Design review: a minibinder for ketopantoate reductase

This site asks a binder to cover a largely nonpolar surface of helices and strands while accommodating the charged side chains and exposed backbone around its rim. The target is ketopantoate reductase PanE/ApbA from Sulfobacillus thermosulfidooxidans, possibly a single domain of it, and the binder is a helical protein of 67 residues. All structures and binding outcomes here are computed predictions, not measurements.

Target sequence: MRIAVRGAGSIGTIVGAYLSAHGVDVELITRNQAQVDALNQFGARITEAIRTVPVPALPPDHMSGTYDLVLLLTKQLRNREVLTHLLGYLGAQTIVCSLQNGIPEAEVAAIVGPQCVIGGSIEFGATGTKPGVSRLTTSLEHLRQYAFQIGE

Starting binder: QNLRYFKAYIFITVAEALLTGKVDEEKIRKKFEKYGMEELAEEFIEFLKSKDSELFKKFEKDLKKYL

Here is the predicted structure of the unmutated complex.
């Protein structure tokens, strides 16, 4: 399966890196060229893991083909532009998993179609300290129950 | 059954297990049973515990037979 993480802030980088490290076919999509360059040159660095993880990153205009799953992690800003552009990369079986904070699944569904959208939430925090470097801000104790929730 | 949801559930569960370091085997078995795929649950759990990418490739191949 071919996966896109649309939004490579600190949370998206952690999610994409862990998936990539374990043989999942994933790429990170961000307009932040400094992030793209750092991820491709050095890999994703997750401070708690004290290691780097290879994960491909690209700007949105370098996307090609179709994806089986898109994890939508961009912030609210420019959401219509992001989703309209994304339409060109959705196949008949593509699922868009909306993990954006404060953005209703219905707004995503209005642009990409309700039949391909799944809503969810991120239950942990992270921060980017510099390009390609992310730090988990939620304690391990708080993560013991949930890191994600998704709806049927 | 919503098989599209189940595909997303698999990848979210991979990300969660790797991030938290925990595998809730009973929850996973129940979810796979709900989708008529209980035979794949142990294969998926084995991957999550070992983190062996070859086991994930095998699991993906076997999953395609149900989709």
């Amino acid at each position: 399966m071919r996966i896109a993480v649309r939004g490579a802030g600190s949370i998206g980088t952690i999610v994409g890196a862990y998936l990539s490290a374990h043989g999942v076919d994933v790429e990170l999509i961000t307009r932040n060229q400094a992030q793209v360059d750092a991820l491709n040159q050095f890999g994703a660095r997750i401070t708690e893991a004290i290691r780097t993880v290879p994960v491909p990153a690209l700007p949105p205009d370098h996307m090609s083909g179709t994806y089986d799953l898109v994890l939508l992690l961009t912030k609210q800003l420019r959401n219509r532009e992001v989703l309209t552009h994304l339409l060109g990369y959705l196949g008949a079986q593509t699922i868009v998993c909306s993990l954006q904070n404060g953005i209703p699944e219905a707004e995503v569904a209005a642009i990409v179609g309700p039949q391909c959208v799944i809503g969810g939430s991120i239950e942990f925090g992270a921060t980017g300290t510099k390009p390609g470097v992310s730090r988990l801000t939620t304690s391990l104790e708080h993560l013991r129950q949930y890191a994600f929730q998704i709806g049927e | 059954q919503n098989l599209r949801y189940f595909k997303a559930y698999i990848f979210i569960t991979v990300a969660e297990a790797l991030l938290t370091g925990k595998v809730d085997e009973e929850k996973i078995r129940k979810k796979f049973e709900k989708y008529g795929m209980e035979e794949l649950a142990e294969e998926f759990i084995e991957f999550l515990k070992s983190k062996d990418s070859e086991l994930f490739k095998k699991f993906e191949k076997d999953l395609k037979k149900y989709l």

The binder's first helix lies across the nonpolar surface, its second reaches target Glu152, and its third and fourth meet target His22, Val24 and Met1. Each design modifies the best design so far, and substitutions carry forward only where stated. Residues belong to the binder unless assigned to the target.

The first design is L19Y/K22W. Leu19 rests against target Tyr18, Phe124 and Leu136, and Lys22 against target Arg144. With this pair, predicted binding gets worse. The model finds no reliable placement for the binder, so contacts cannot say which substitution is responsible.

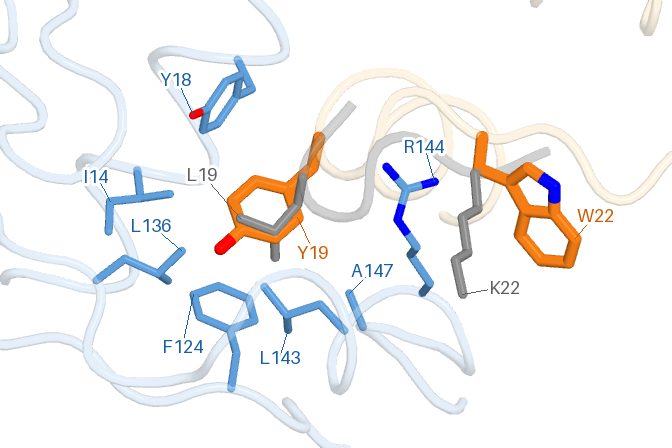
L19Y/K22W near target Tyr18, Phe124, Leu136 and Arg144, with old side chains gray, new ones orange and target residues blue. Here and below, any dashes link polar atoms that lie close in one sampled model; the text counts only contacts that most of the models share.

A8G removes a first-helix methyl group that grazes target Leu69, Ile95, Ile118 and Ile150. Introducing it lowers predicted affinity. Gly8 stays marginally in reach of only target Ile118 and Ile150. Glycine probably leaves a small gap, and it may also loosen the helix.

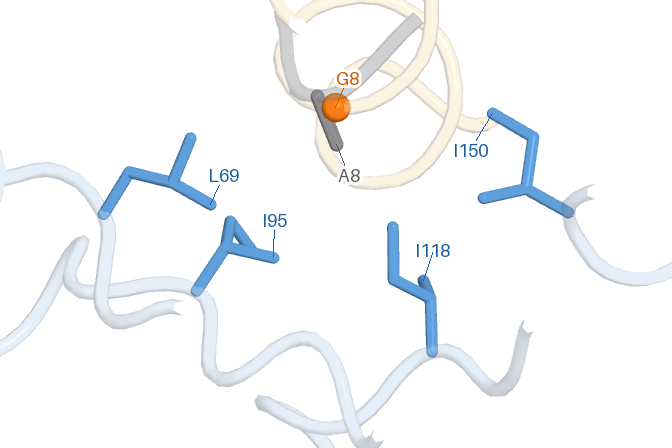
A8G beside target Leu69, Ile95, Ile118 and Ile150.

L19F/F56M changes the leucine beside target Tyr18 and Phe124, along with a fourth-helix ring lying on target Val24. Swap these in and the binder is predicted to end up weaker. Phe19 additionally reaches target Ile14, Leu143 and Ala147, but Met56 finds no lasting partner and Glu60 loses its hydrogen bond to the backbone of target Met1. The fourth helix may lose more than the first gains.

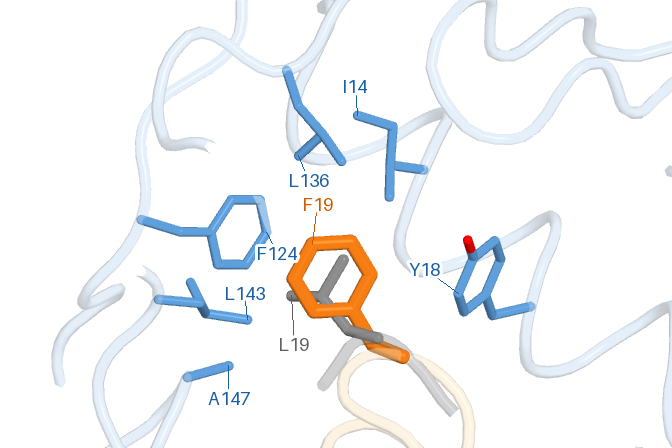
L19F among target Ile14, Tyr18, Phe124, Leu136, Leu143 and Ala147.

Y5L/F11Y alters two first-helix aromatics. Tyr5 covers target Ile118, Ile150, Gly151 and Glu152, while Phe11 sits among target Met1, Ile3, Val24 and Leu69. When it comes to this pair, modelled binding gets worse. Leu5 no longer reaches target Ile150 or Gly151, Tyr11 keeps the same neighbours, and the Glu60 hydrogen bond disappears. Either reduced coverage or a hydroxyl in nonpolar surroundings could be the cost.

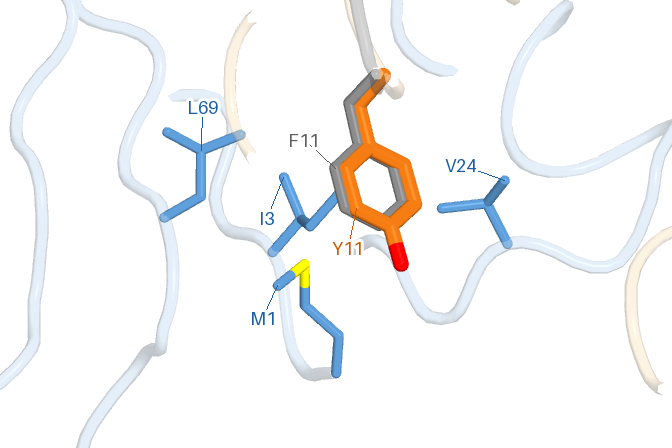
F11Y among target Met1, Ile3, Val24 and Leu69.

K31D/K51Y replaces Lys31, which forms a salt bridge with target Glu152, and Lys51, a loop residue against target His22. Introducing both lowers computed affinity. Tyr51 still meets the histidine, but Asp31 has no stable contact. Putting an acid near the target glutamate is a plausible cause, though it is not tested alone.

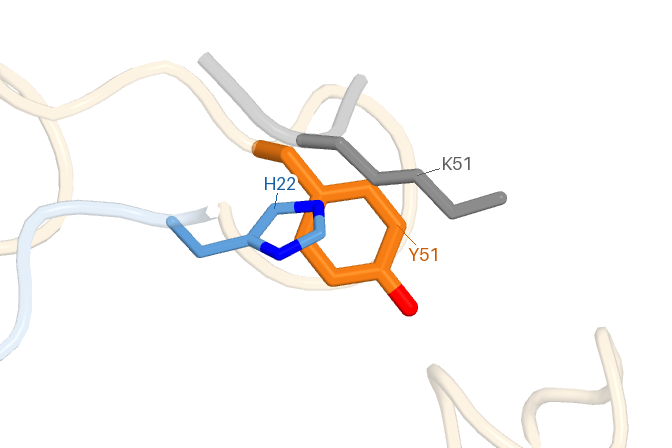
K51Y beside target His22.

L18F/D62K changes Leu18, which touches target Tyr18 and His22, and Asp62, which has no persistent target contact. Swap these in and the binder is expected to be stronger, so both carry forward. Phe18 keeps the same partners, Lys62 remains off the interface, and Glu60 now also leans on target Met1. A ring may fit the aromatic neighbours better, although the charge reversal could contribute.

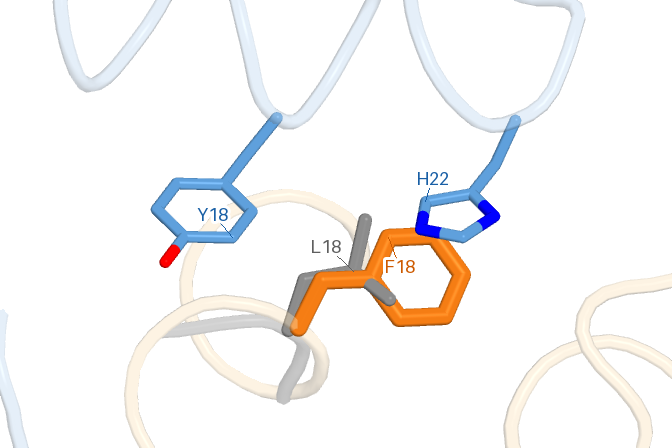
L18F beside target Tyr18 and His22.

Y5N puts a short amide in place of the ring spanning target Ile118, Ile150, Gly151 and Glu152. Here, predicted binding gets far worse. Asn5 only brushes target Ile118 and Glu152, and Glu16 loses its hydrogen bond to the backbone of target Phe148. This stretch of strand appears to need a broad side chain over it.

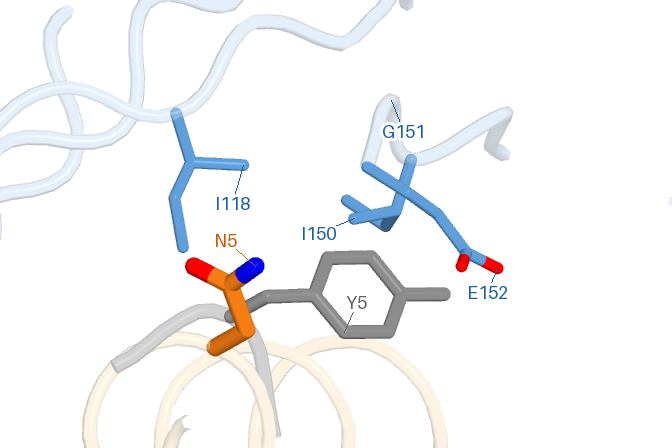
Y5N against target Ile118, Ile150, Gly151 and Glu152.

K51G removes the loop side chain that lies on target His22. Introducing it raises predicted affinity, and it joins the best design so far. The Gly51 backbone hydrogen-bonds to that histidine, Phe56 gains target Gly23, and Leu67 reaches target Met1, while Lys22 leaves target Gln145. Glycine permits backbone angles that other residues resist, which may let the loop settle closer.

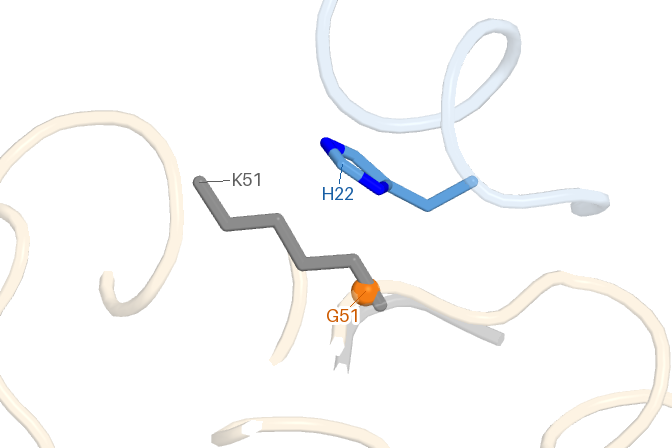
K51G beside target His22.

V14I/L19I changes Val14, which touches target Leu19, and the binder's own Leu19, now against target Tyr18, Phe124, Leu136 and Leu143. Swap in the isoleucines and the model gives a stronger binder, so both are kept. Binder Ile14 adds target Val24, while Ile19 trades target Leu136 and Leu143 for target Ile14 and Phe148. A snugger nonpolar fit is the likely reason, though the credit cannot be divided.

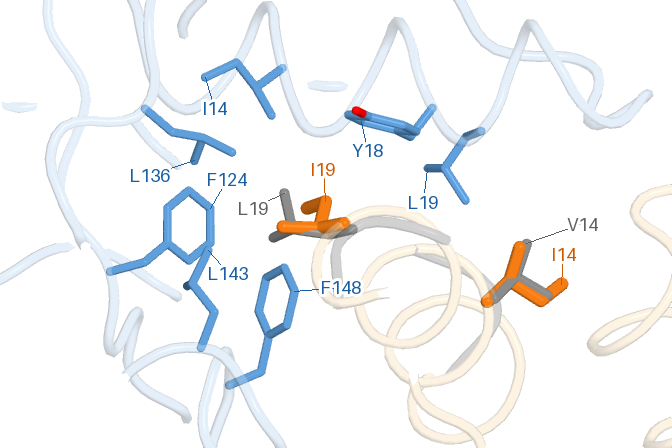
V14I/L19I with target Ile14, Tyr18, Leu19, Phe124 and Phe148.

Y35R replaces a second-helix tyrosine that hydrogen-bonds to target Glu152. For this substitution, predicted binding stays about where it was, and Tyr35 is retained. Arg35 makes only glancing contact with the glutamate, while target Ile118 gains Arg4 and Ala8 and loses Tyr5. With Lys31 and Lys34 already paired to that acid, another positive charge may add little.

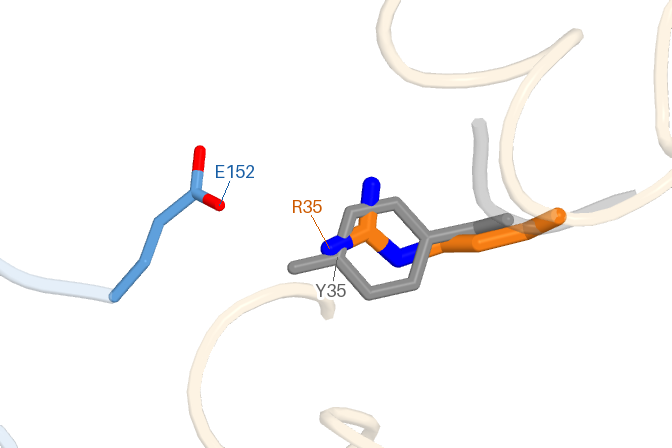
Y35R beside target Glu152.

A15R/T20I changes Ala15, tucked against target Leu19 and Phe148, and Thr20, which touches target Leu143. Introducing the pair sharply lowers predicted affinity. No dependable bound arrangement emerges. A long, charged arginine probably cannot fit the nonpolar space that holds a methyl group, but Ile20 may share the blame.

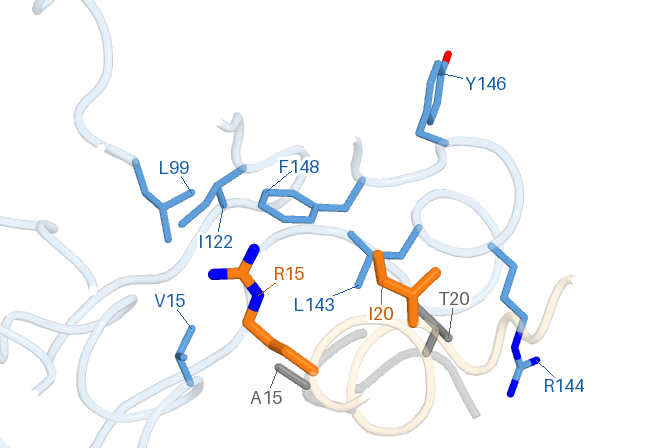
A15R/T20I near target Val15, Leu99, Leu143 and Phe148.

K7Y replaces a lysine that lies along target Met1 and hydrogen-bonds to the backbone of target Gln93. Swap it in and the binder is predicted to be weaker. Tyr7 keeps the methionine contact without the hydrogen bond. Lys31 also loses its salt bridge, and Lys64 its contact with target Met1. Lysine seems suited to this rim because it offers both a nonpolar stem and a polar tip.

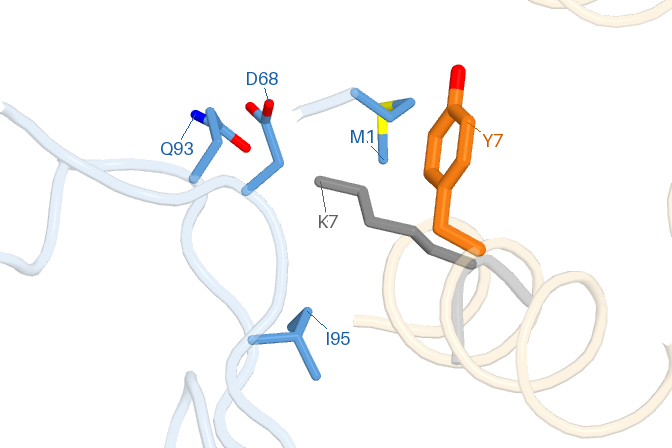
K7Y near target Met1, Asp68, Gln93 and Ile95.

S53D/F56D changes Ser53, which skims target His22 and Gly23, and Phe56, which covers target Gly23 and Val24. With these aspartates, modelled binding gets much worse. Asp53 remains peripheral, and Asp56 only grazes target His22. Lys7 and Glu60 lose their hydrogen bonds to the target backbone, and binder Ile14 leaves target Val24. Losing the ring probably unseats this edge of the interface.

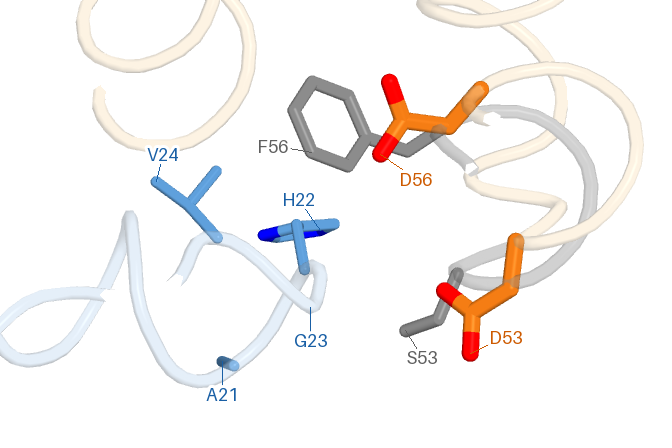
S53D/F56D beside target Ala21, His22, Gly23 and Val24.

E16Q/F18Y alters Glu16, which hydrogen-bonds to the backbone of target Ala147 and Phe148, and Phe18, next to target Tyr18 and His22. Introducing them lowers expected affinity. Gln16 preserves the hydrogen bonds and the new tyrosine keeps its neighbours, though binder Ile14 loses target Val24. These small contact changes do not clearly explain the result.

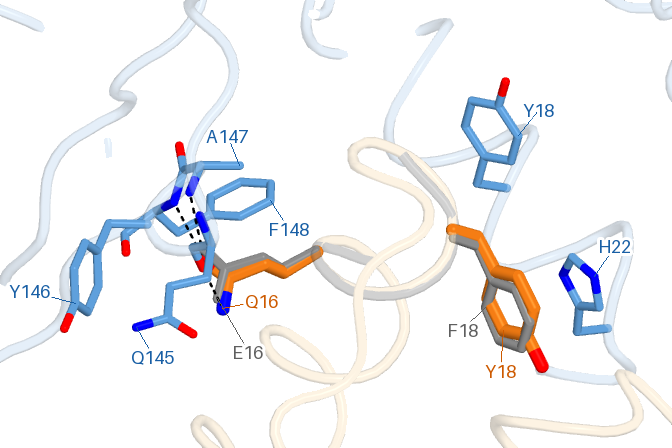
E16Q/F18Y with target Tyr18, His22, Ala147 and Phe148.

E16L/K34T replaces that same backbone-binding glutamate and a lysine paired with target Glu152. Swap these in and the computed result is a weaker binder. Leu16 touches target Ala147 and Phe148 without hydrogen bonding, Thr34 disengages, and Lys31 loses its salt bridge too. The lost charge pairing may outweigh a new hydrogen bond from the Thr20 backbone to target Arg144.

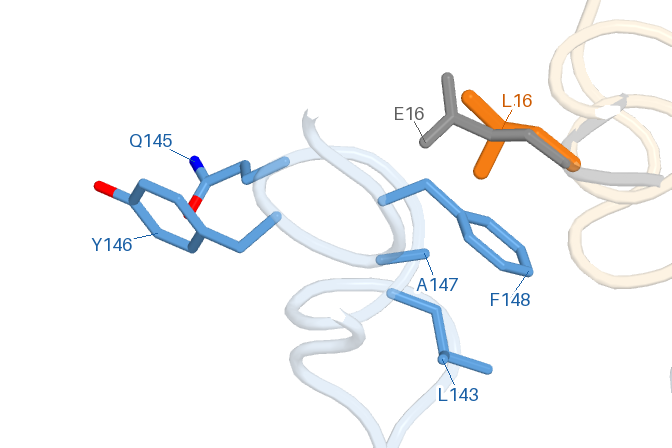
E16L near target Tyr146, Ala147 and Phe148.

Y5K/F11L removes both the ring over target Ile118 and Ile150 and the ring among target Met1, Ile3, Val24 and Leu69. When it comes to this pair, predicted binding gets far worse. Leu11 retains its neighbours, but Lys5 holds only target Ile118, and Tyr35 loses its hydrogen bond. Lys7 exchanges its bond to target Gln93 for a salt bridge with target Asp68. Given Y5N, the loss of Tyr5 is a likely contributor.

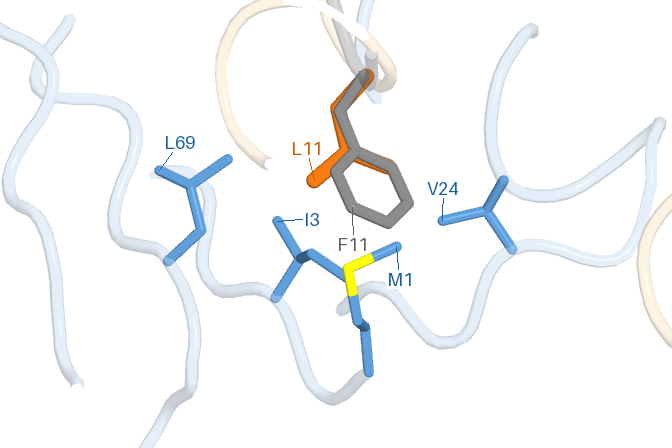
F11L among target Met1, Ile3, Val24 and Leu69.

E16K/E54K reverses the charges of Glu16, bonded to the backbone of target Ala147 and Phe148, and Glu54, which has no regular partner. Introducing both leaves predicted affinity about the same, and neither is kept. Lys16 touches target Phe148 without the hydrogen bonds. Nearby contacts rearrange: Ile12 moves from target Phe148 and Ile150 to target Leu99, Ala15 leaves target Phe148, Ile19 gains target Val15, and the Thr20 backbone bonds to target Arg144. The gains may offset the losses, suggesting that the Glu16 bonds are replaceable.

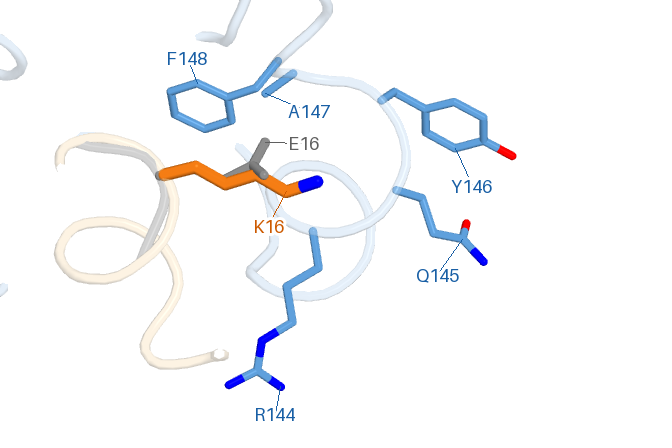
E16K near target Arg144, Ala147 and Phe148.

I19T/F47I changes Ile19, set among target Ile14, Tyr18, Phe124 and Phe148, and Phe47, which lies on target His22. Swap these in and the binder is predicted to end up much weaker. Thr19 retains only target Tyr18 and Phe124, Ile47 scarcely reaches the histidine, and neighbouring first-helix contacts shift. Both substitutions shrink the nonpolar surface on offer, which probably accounts for the drop.

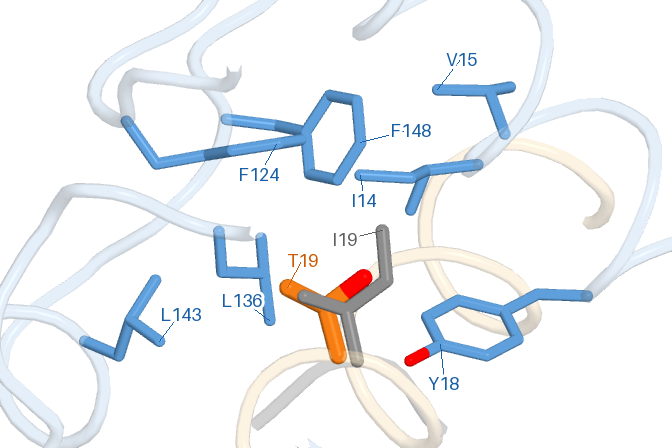
I19T among target Ile14, Tyr18, Phe124 and Phe148.

The best design overall carries V14I/L18F/L19I/K51G/D62K. It is predicted to bind far better than the starting binder, with a confidently modelled interface.

Final binder: QNLRYFKAYIFITIAEAFITGKVDEEKIRKKFEKYGMEELAEEFIEFLKSGDSELFKKFEKKLKKYL

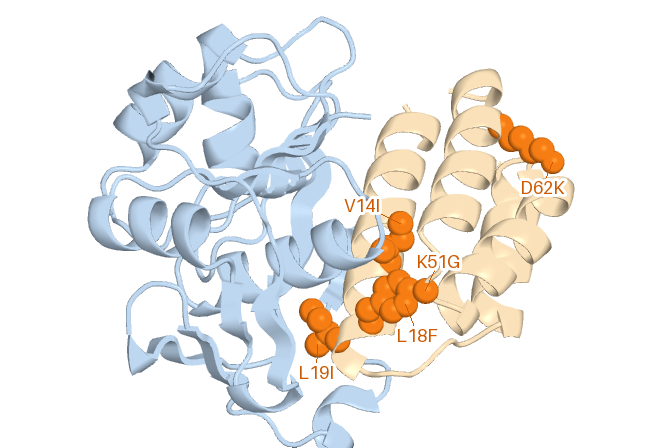
The final complex, with the target pale blue, the binder pale orange and side chains that differ from the start as orange spheres.

The predictions favor a first helix that closely matches the target's nonpolar surface: aromatic Tyr5, Phe11 and Phe18, branched Ile12, Ile14 and Ile19, and small Ala8 and Ala15. The evidence is clearest for Tyr5 and Ala8, each changed alone. Ile12 is untested, and the others are judged from paired substitutions. Around target His22, Gly23 and Val24, the predictions favor Gly51 in the loop, with Phe47 and Phe56 covering the surface on either side.

At the rim, they favor Lys7 reaching the backbone of target Gln93, and Lys31 and Lys34 facing target Glu152. Position 35 tolerates arginine, and position 16 tolerates lysine, at least alongside E54K. They argue against losing the ring at position 5, glycine at 8 and tyrosine at 7. With the caution due to paired changes, they also argue against a bulky charge at 15, polar side chains at 19 or 56, and an acid facing target Glu152.